# Variants of a minibinder against AlkB homolog 7

The target is AlkB homolog 7, with the sequence: MQAIHGYRETERLHWGAAAQAVLARVRAQAFAEGSQLLGPVHVLDLDESGYIKPHIDSVKFCGSTIAGLSLLSDSVMRLVRENNTADWVELLLTRRSLYILRDGARFNFTHEILKDAESSFAGQKVARQRRISVICRNLPTSSEGKGANKC

The starting binder has the sequence: MSEELRRRIERILRRLKRRFDGILVVVVSYDEETDTITVQLYDFKRGRFIILRYRRNGEREVLYRSR

Modelled complex:
Amino acid sequence: MQAIHGYRETERLHWGAAAQAVLARVRAQAFAEGSQLLGPVHVLDLDESGYIKPHIDSVKFCGSTIAGLSLLSDSVMRLVRENNTADWVELLLTRRSLYILRDGARFNFTHEILKDAESSFAGQKVARQRRISVICRNLPTSSEGKGANKC
Amino acid sequence: MSEELRRRIERILRRLKRRFDGILVVVVSYDEETDTITVQLYDFKRGRFIILRYRRNGEREVLYRSR
Repeated sequence: MQAIHGYRETERLHWGAAAQAVLARVRAQAFAEGSQLLGPVHVLDLDESGYIKPHIDSVKFCGSTIAGLSLLSDSVMRLVRENNTADWVELLLTRRSLYILRDGARFNFTHEILKDAESSFAGQKVARQRRISVICRNLPTSSEGKGANKC
Repeated sequence: MSEELRRRIERILRRLKRRFDGILVVVVSYDEETDTITVQLYDFKRGRFIILRYRRNGEREVLYRSR
């Protein structure tokens, strides 16, 4: 079952100058200097009926940090600790916000974008509208640093 | 928007990293109408969710703090 519903997805390796400047700022703010990043940047285009089911990104292909720029509309991201559903937090992703999930939040919590029927923050409705997110991820470093015979 | 806004956000994130050891979630948003930056953070070491608002002059306000 796909975790993402009502969407169009594009991967891009090459970006225009204005978009590259924005991506460079996201990378500088979210990732340690010298981090190896996953090459393609994912763009997810959710319509107003779209949502993302609870999931954890692949630990095989994605490292300890996920950063995204949430655009066009407000939405609610929910994090729920795997194996303890009483431990959760909801985050308001306002239009044009930057979010960063790292380490324990990236590895031990599912994350989701609430569907319209569930979408509220602090007791107030956050109506789903079209949302575009631009997502950057680093690469796993432990396999190269721990299992490699280099150095 | 601007290089100035980027620098404001960078300074805030650096201060937060020094102040809150073990930050695992950060959401940064900017409100053009009030010229304020809002930061939502989860400090995994302390188990706290906190929402902070920063004005242009650097004044900080706690909007929400979990137990």

All structures and changes in binding described here are computational predictions, not laboratory measurements.

## 1. Val27Leu and Val28Met

With Val27Leu and Val28Met, the binder is predicted to bind far worse than the starting design, which remains the incumbent. In the binder's first strand, Val27 rests against target Leu91, Leu93 and Tyr99, while Val28 shares a backbone hydrogen bond with target Leu98. The variant cannot be placed reliably. Longer side chains may disturb the pairing of binder and target strands, though either mutation could be responsible.

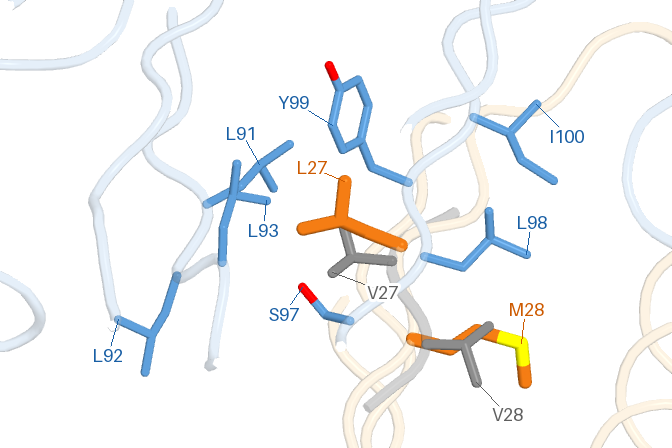
Val27Leu and Val28Met near target Leu91, Leu93, Leu98 and Tyr99, with old side chains gray, new ones orange and target residues blue. Dashes in these pictures mark polar contacts in a single prediction; the discussion ignores those that don't recur across predictions.

## 2. Leu24Phe

Leu24Phe leaves predicted binding about the same and is not kept. The first-strand leucine makes a backbone hydrogen bond with target Arg102 and lies against target Asp103 and Gly104, whereas phenylalanine only grazes target Ile100, Arg102 and Ala105. Binder Ser29 also loses its hydrogen bond to target Thr94. A new contact between binder Leu13 and target Gln29 may partly compensate.

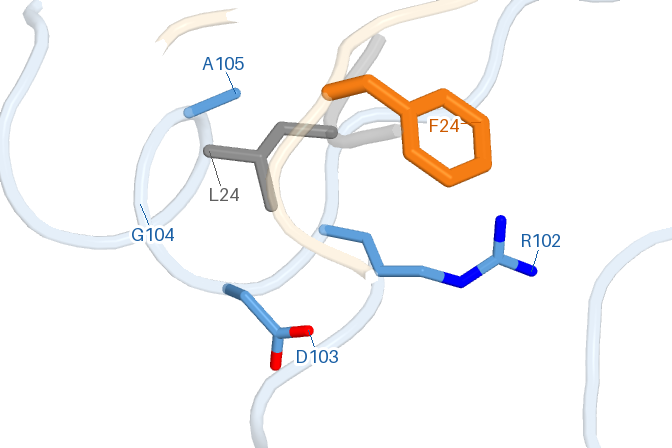
Leu24Phe beside target Arg102, Asp103, Gly104 and Ala105.

## 3. Val28Met and Gln40Trp

Combining Val28Met with Gln40Trp gives a variant predicted to bind much worse. Gln40, in the binder's second strand, touches target Leu92 and hydrogen-bonds to its backbone, an arrangement that bulky tryptophan is unlikely to reproduce. No dependable complex emerges. Val28Met, at the position paired with target Leu98, is shared with round 1 and may also contribute.

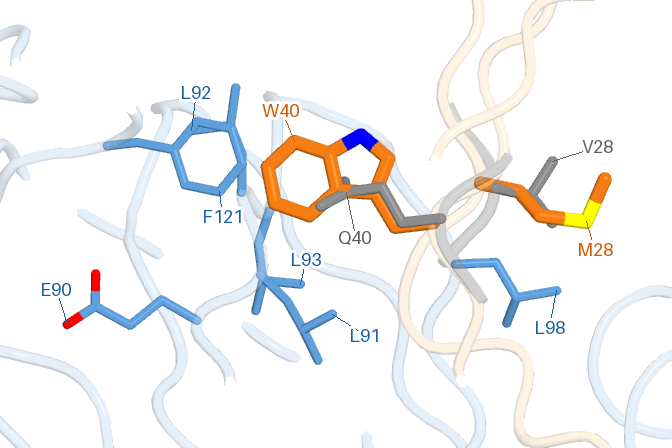
Gln40Trp and Val28Met overlaid on the incumbent's pose, near target Leu92, Leu98 and Phe121.

## 4. Arg6Gln and Val26Pro

The variant carrying Arg6Gln and Val26Pro is predicted to bind worse. In the incumbent, Arg6 on the helix contacts target Arg25, and Val26 in the first strand pairs with the backbone of target Ile100. The variant's placement is uncertain. Proline lacks an amide hydrogen and suits strands poorly, making it the likelier cause, although its effect is not isolated.

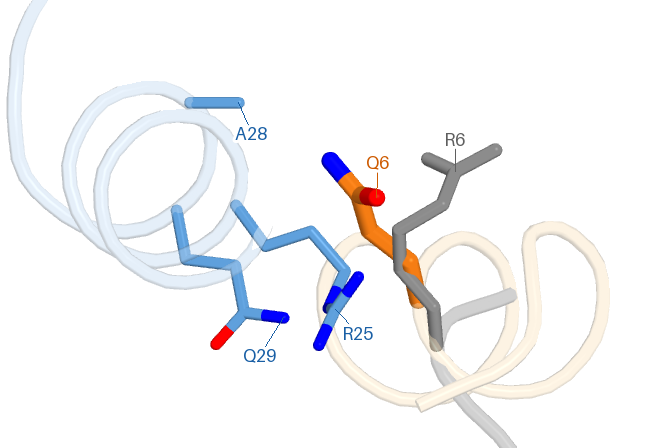
Arg6Gln near target Arg25, Ala28 and Gln29.

## 5. Phe49Tyr

Phe49Tyr is predicted to bind about as well as the incumbent, which stays. The ring on the binder's third strand keeps its contact with target Leu91 and trades target Val89 for Phe121, while the hydrogen bond from binder Ser29 to target Thr94 disappears. This hydrophobic patch appears to tolerate the added hydroxyl without benefiting from it.

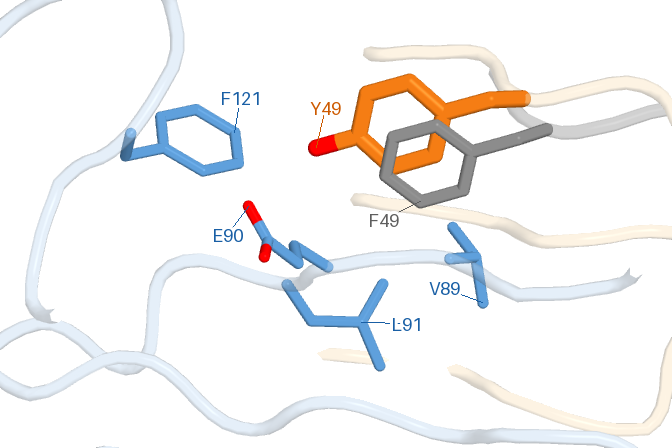
Phe49Tyr with target Val89, Leu91 and Phe121.

## 6. Arg6Glu

Arg6Glu is predicted to bind better and becomes the incumbent. This helix position still lies against target Arg25, but now also forms a salt bridge with it. Replacing a positive side chain with a negative one beside an arginine plausibly explains the gain. Elsewhere, binder Leu13 reaches target Gln29, and binder Leu24 loses touch with target Asp103.

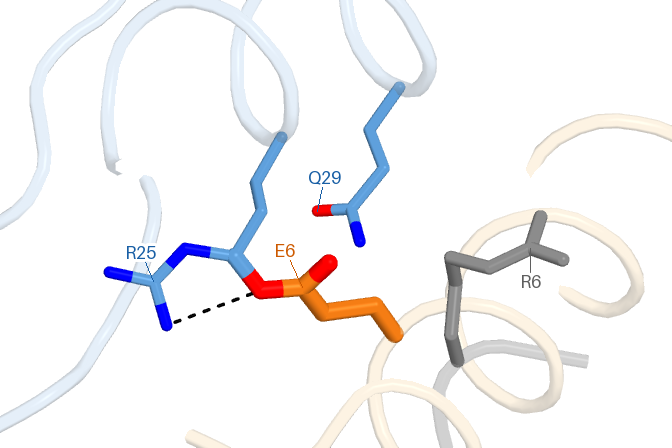
Arg6Glu beside target Arg25 and Gln29.

## 7. Asp21Pro and Val26Met

Adding Asp21Pro and Val26Met yields a design predicted to bind better, and both mutations are carried forward. Binder loop position 21 has no persistent target contact with either residue, and Met26 retains valine's backbone bond to target Ile100. Binder Leu24 gains contacts with target Arg102 and Asp103. Proline may stiffen the loop leading into the strand, or methionine may adjust the strand's seating; their contributions cannot be separated.

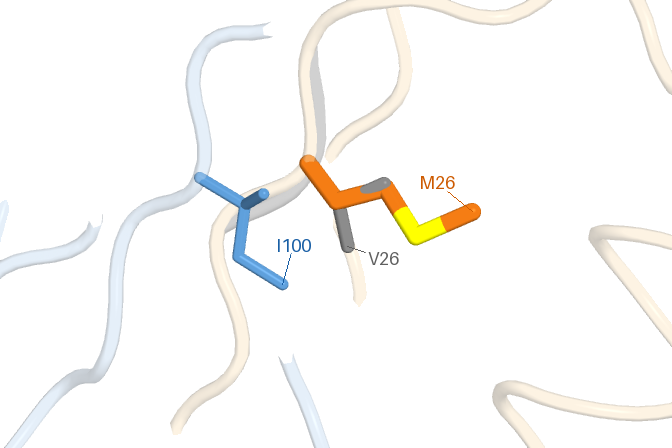
Val26Met next to target Ile100.

## 8. Ser2Gln and Gln40Ile

Predicted binding is far worse with Ser2Gln and Gln40Ile. Binder Ser2 only brushes target Arg25, whereas Gln2 makes a backbone hydrogen bond to target Gln29. Binder Ile40 meets target Val89 and Leu91 but cannot supply glutamine's hydrogen bond to target Leu92. The binder shifts and, despite some new contacts, loses the backbone bond between its Leu24 and target Arg102. This suggests that Gln40 helps fix the binder's position.

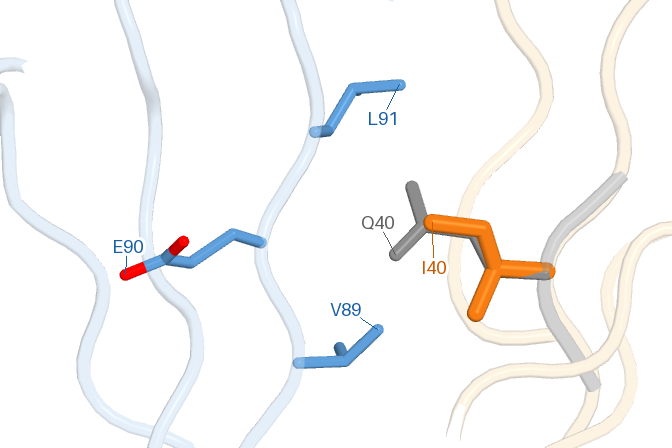
Gln40Ile near target Val89, Glu90 and Leu91, with the old binder superimposed on the new pose.

## 9. Met26Arg and Val27His

Together, Met26Arg and Val27His produce a binder predicted to bind much worse. The incumbent's Met26 pairs with target Ile100, and its Val27 sits among target Leu91, Leu93 and Tyr99. The variant has no well-defined binding position, perhaps because charged and polar groups are costly to bury against this largely nonpolar surface.

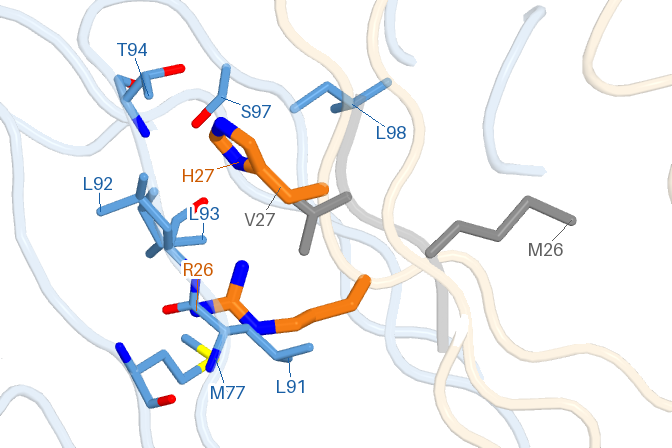
Val27His and Met26Arg overlaid on the incumbent's pose, near target Met77, Leu91 and Leu93.

## 10. Leu24Tyr and Val27Trp

A design with Leu24Tyr and Val27Trp is predicted to bind far worse. Binder Leu24 had lain along target Arg102 to Gly104, and Val27 against target Leu91, Leu93 and Tyr99; the replacements' contacts cannot be assigned reliably. Since position 24 tolerates a ring in round 2, crowding by tryptophan is the more plausible explanation.

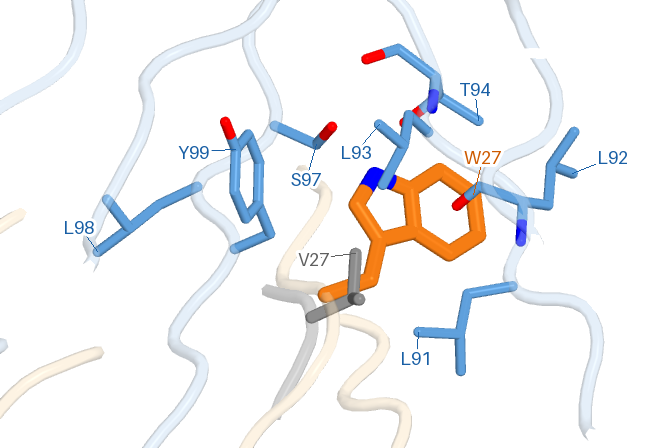
Val27Trp overlaid on the incumbent's pose, among target Leu91, Leu93 and Tyr99.

## 11. Leu5Ala

With Leu5Ala, the design is predicted to bind better and replaces the incumbent. Neither residue at this helix position contacts the target consistently, so the effect appears indirect. Binder Glu6 and Ile23 gain backbone hydrogen bonds to target Gln29 and Arg102, respectively, and binder Glu10 meets target Ala28. The smaller, helix-favoring alanine may let the helix settle more closely.

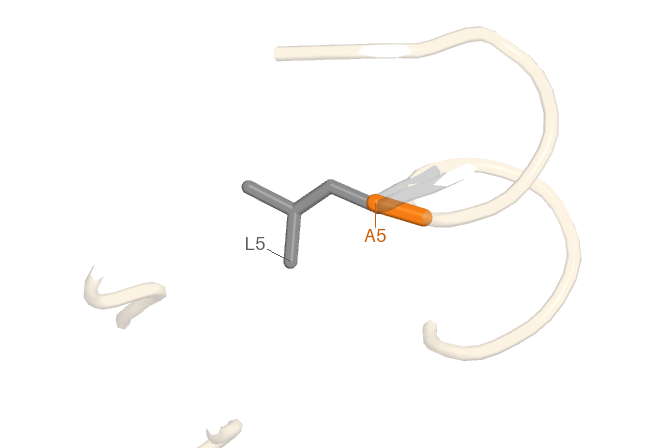
Leu5Ala, with no target residue near enough to be shown.

## 12. Met1Tyr and Val28Phe

Met1Tyr and Val28Phe make predicted binding much worse. The binder's terminal methionine rests on target Arg25, while tyrosine only skims target Leu69, Arg96 and Leu98. Binder Phe28 keeps valine's backbone bond and contact with target Leu98. Binder Ser29 regains its bond to target Thr94, but contacts with target Ala28, Ser97 and Phe121 are lost. Either ring could be unsettling the wider fit.

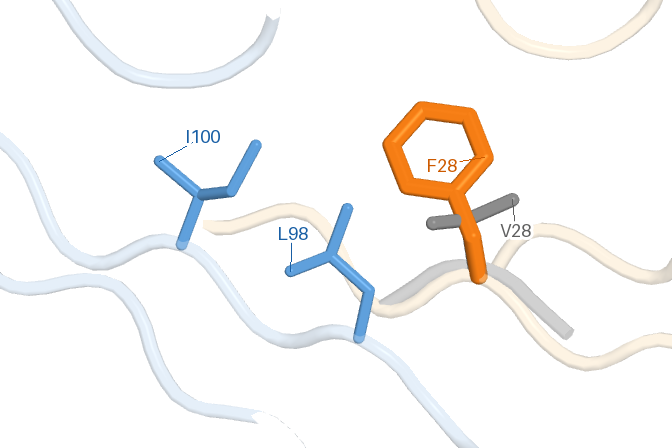
Val28Phe beside target Leu98 and Ile100.

## 13. Ile9Leu and Met26Val

When Ile9Leu accompanies the reversion Met26Val, the binder is predicted to bind far worse. Local contacts do not explain this: binder helix position 9 still touches target Gln29, and position 26 still pairs with target Ile100. However, the contacts gained in round 11 vanish, suggesting that side-chain shape at one or both positions affects how the helix and strand sit.

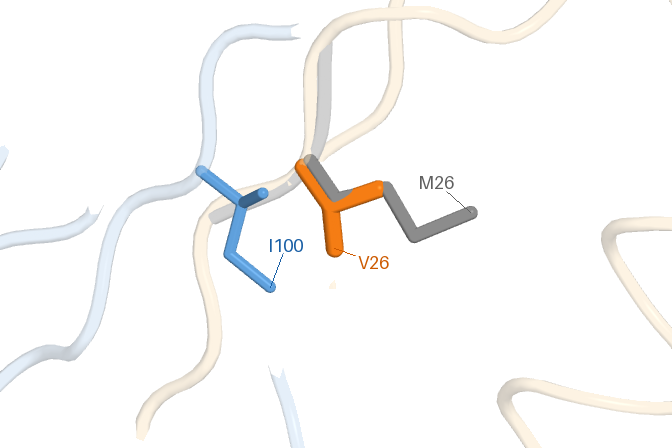
Met26Val next to target Ile100.

## 14. Glu6Asn and Leu24Glu

The pair Glu6Asn and Leu24Glu gives a new incumbent, predicted to bind better. Binder Asn6 stays against target Arg25 and hydrogen-bonds to target Gln29, replacing the earlier backbone bond. Binder Glu24 exchanges leucine's backbone bond and packing for a salt bridge with target Arg102, despite the like charge of target Asp103 nearby.

Binder Met26 and Ile51 also gain contacts with target Leu91 and Phe121, respectively, while contacts with target Ala28 and Leu79 lapse, as does binder Ile23's bond to target Arg102. The salt bridge may outweigh these losses, but neither mutation is tested alone.

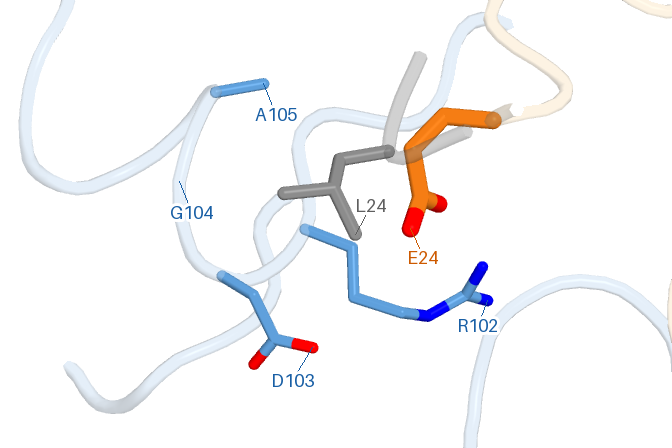
Leu24Glu beside target Arg102 and Asp103.

## 15. Leu13Phe and Gln40Phe

Much worse binding is predicted for Leu13Phe with Gln40Phe. In the incumbent, Leu13 on the helix touches target Gln29, and Gln40 bonds to the backbone of target Leu92. The variant finds no reliable placement. Phenylalanine cannot make that side-chain hydrogen bond, and extra bulk at either position may add to the problem.

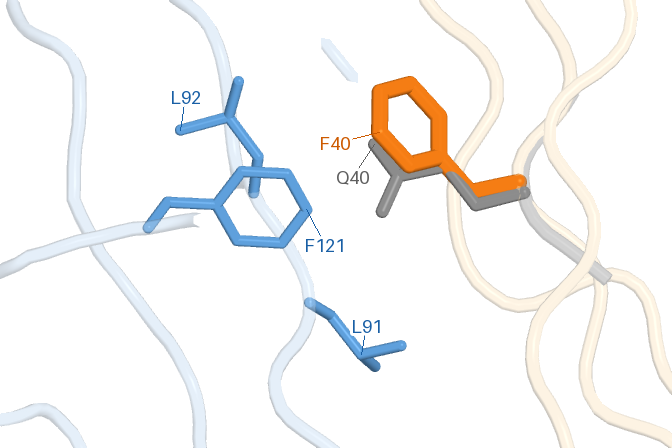
Gln40Phe overlaid on the incumbent's pose, near target Leu91, Leu92 and Phe121.

## 16. Gln40His

On its own, Gln40His gives a design predicted to bind far worse. Where glutamine had touched and hydrogen-bonded to target Leu92, histidine yields no trustworthy arrangement. Here the loss belongs to binder position 40 alone. Histidine can also form hydrogen bonds, so the site probably depends on glutamine's reach and flexibility as well as its polarity.

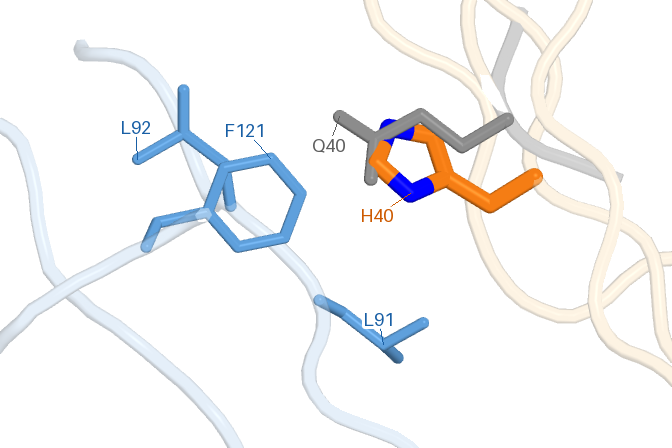
Gln40His near target Leu91, Leu92 and Phe121.

## 17. Met26Pro and Val27Pro

With Met26Pro and Val27Pro, the variant is predicted to bind much worse, and the incumbent stands. Both original residues touch target Leu91; binder Met26 also pairs with target Ile100, and binder Val27 contacts target Leu93. The variant's position is unresolved. Consecutive prolines probably distort the strand and interrupt its backbone pairing.

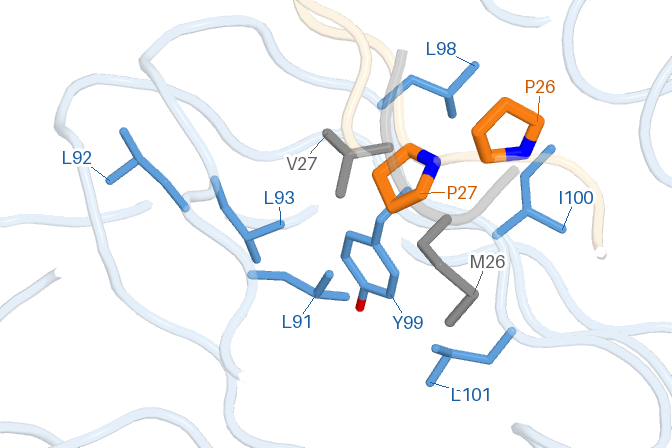
Val27Pro and Met26Pro near target Leu91, Leu93, Tyr99 and Ile100.

## The resulting design and the target's preferences

The best design comes from round 14 and is predicted to bind far better than the start, from which it differs by Leu5Ala, Arg6Asn, Asp21Pro, Leu24Glu and Val26Met.

Its sequence is: MSEEANRRIERILRRLKRRFPGIEVMVVSYDEETDTITVQLYDFKRGRFIILRYRRNGEREVLYRSR

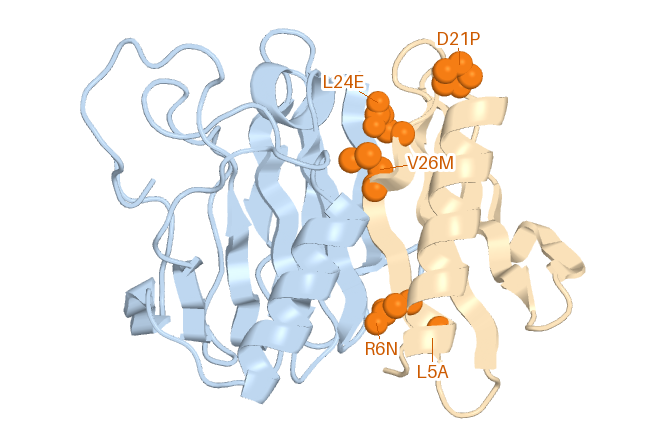
The final complex, with the target pale blue, the binder pale orange and side chains that differ from the start as orange spheres.

The predictions favor a binder strand whose positions 26 and 28 pair with the backbones of target Ile100 and Leu98. The preferred residues are methionine at 26 and compact valines at 27 and 28, with Val27 facing target Leu91 and Leu93. Variants with proline at 26 or 27, arginine at 26, or larger residues at 27 or 28 all fare worse, although each carries two mutations. Binder Gln40, bonded to the backbone of target Leu92, is best preserved: every variant replacing it is predicted to bind far worse, including histidine alone.

Around this core, the predictions accept phenylalanine or tyrosine at binder position 49, against target Leu91. They favor alanine over leucine at 5 and glutamate over arginine at 6, beside target Arg25. Better still is asparagine at 6 combined with glutamate at 24, opposite target Arg102. Binder Met1, Ile9, Leu13 and Pro21 also belong to the favored design, though the evidence for each comes only from paired mutations.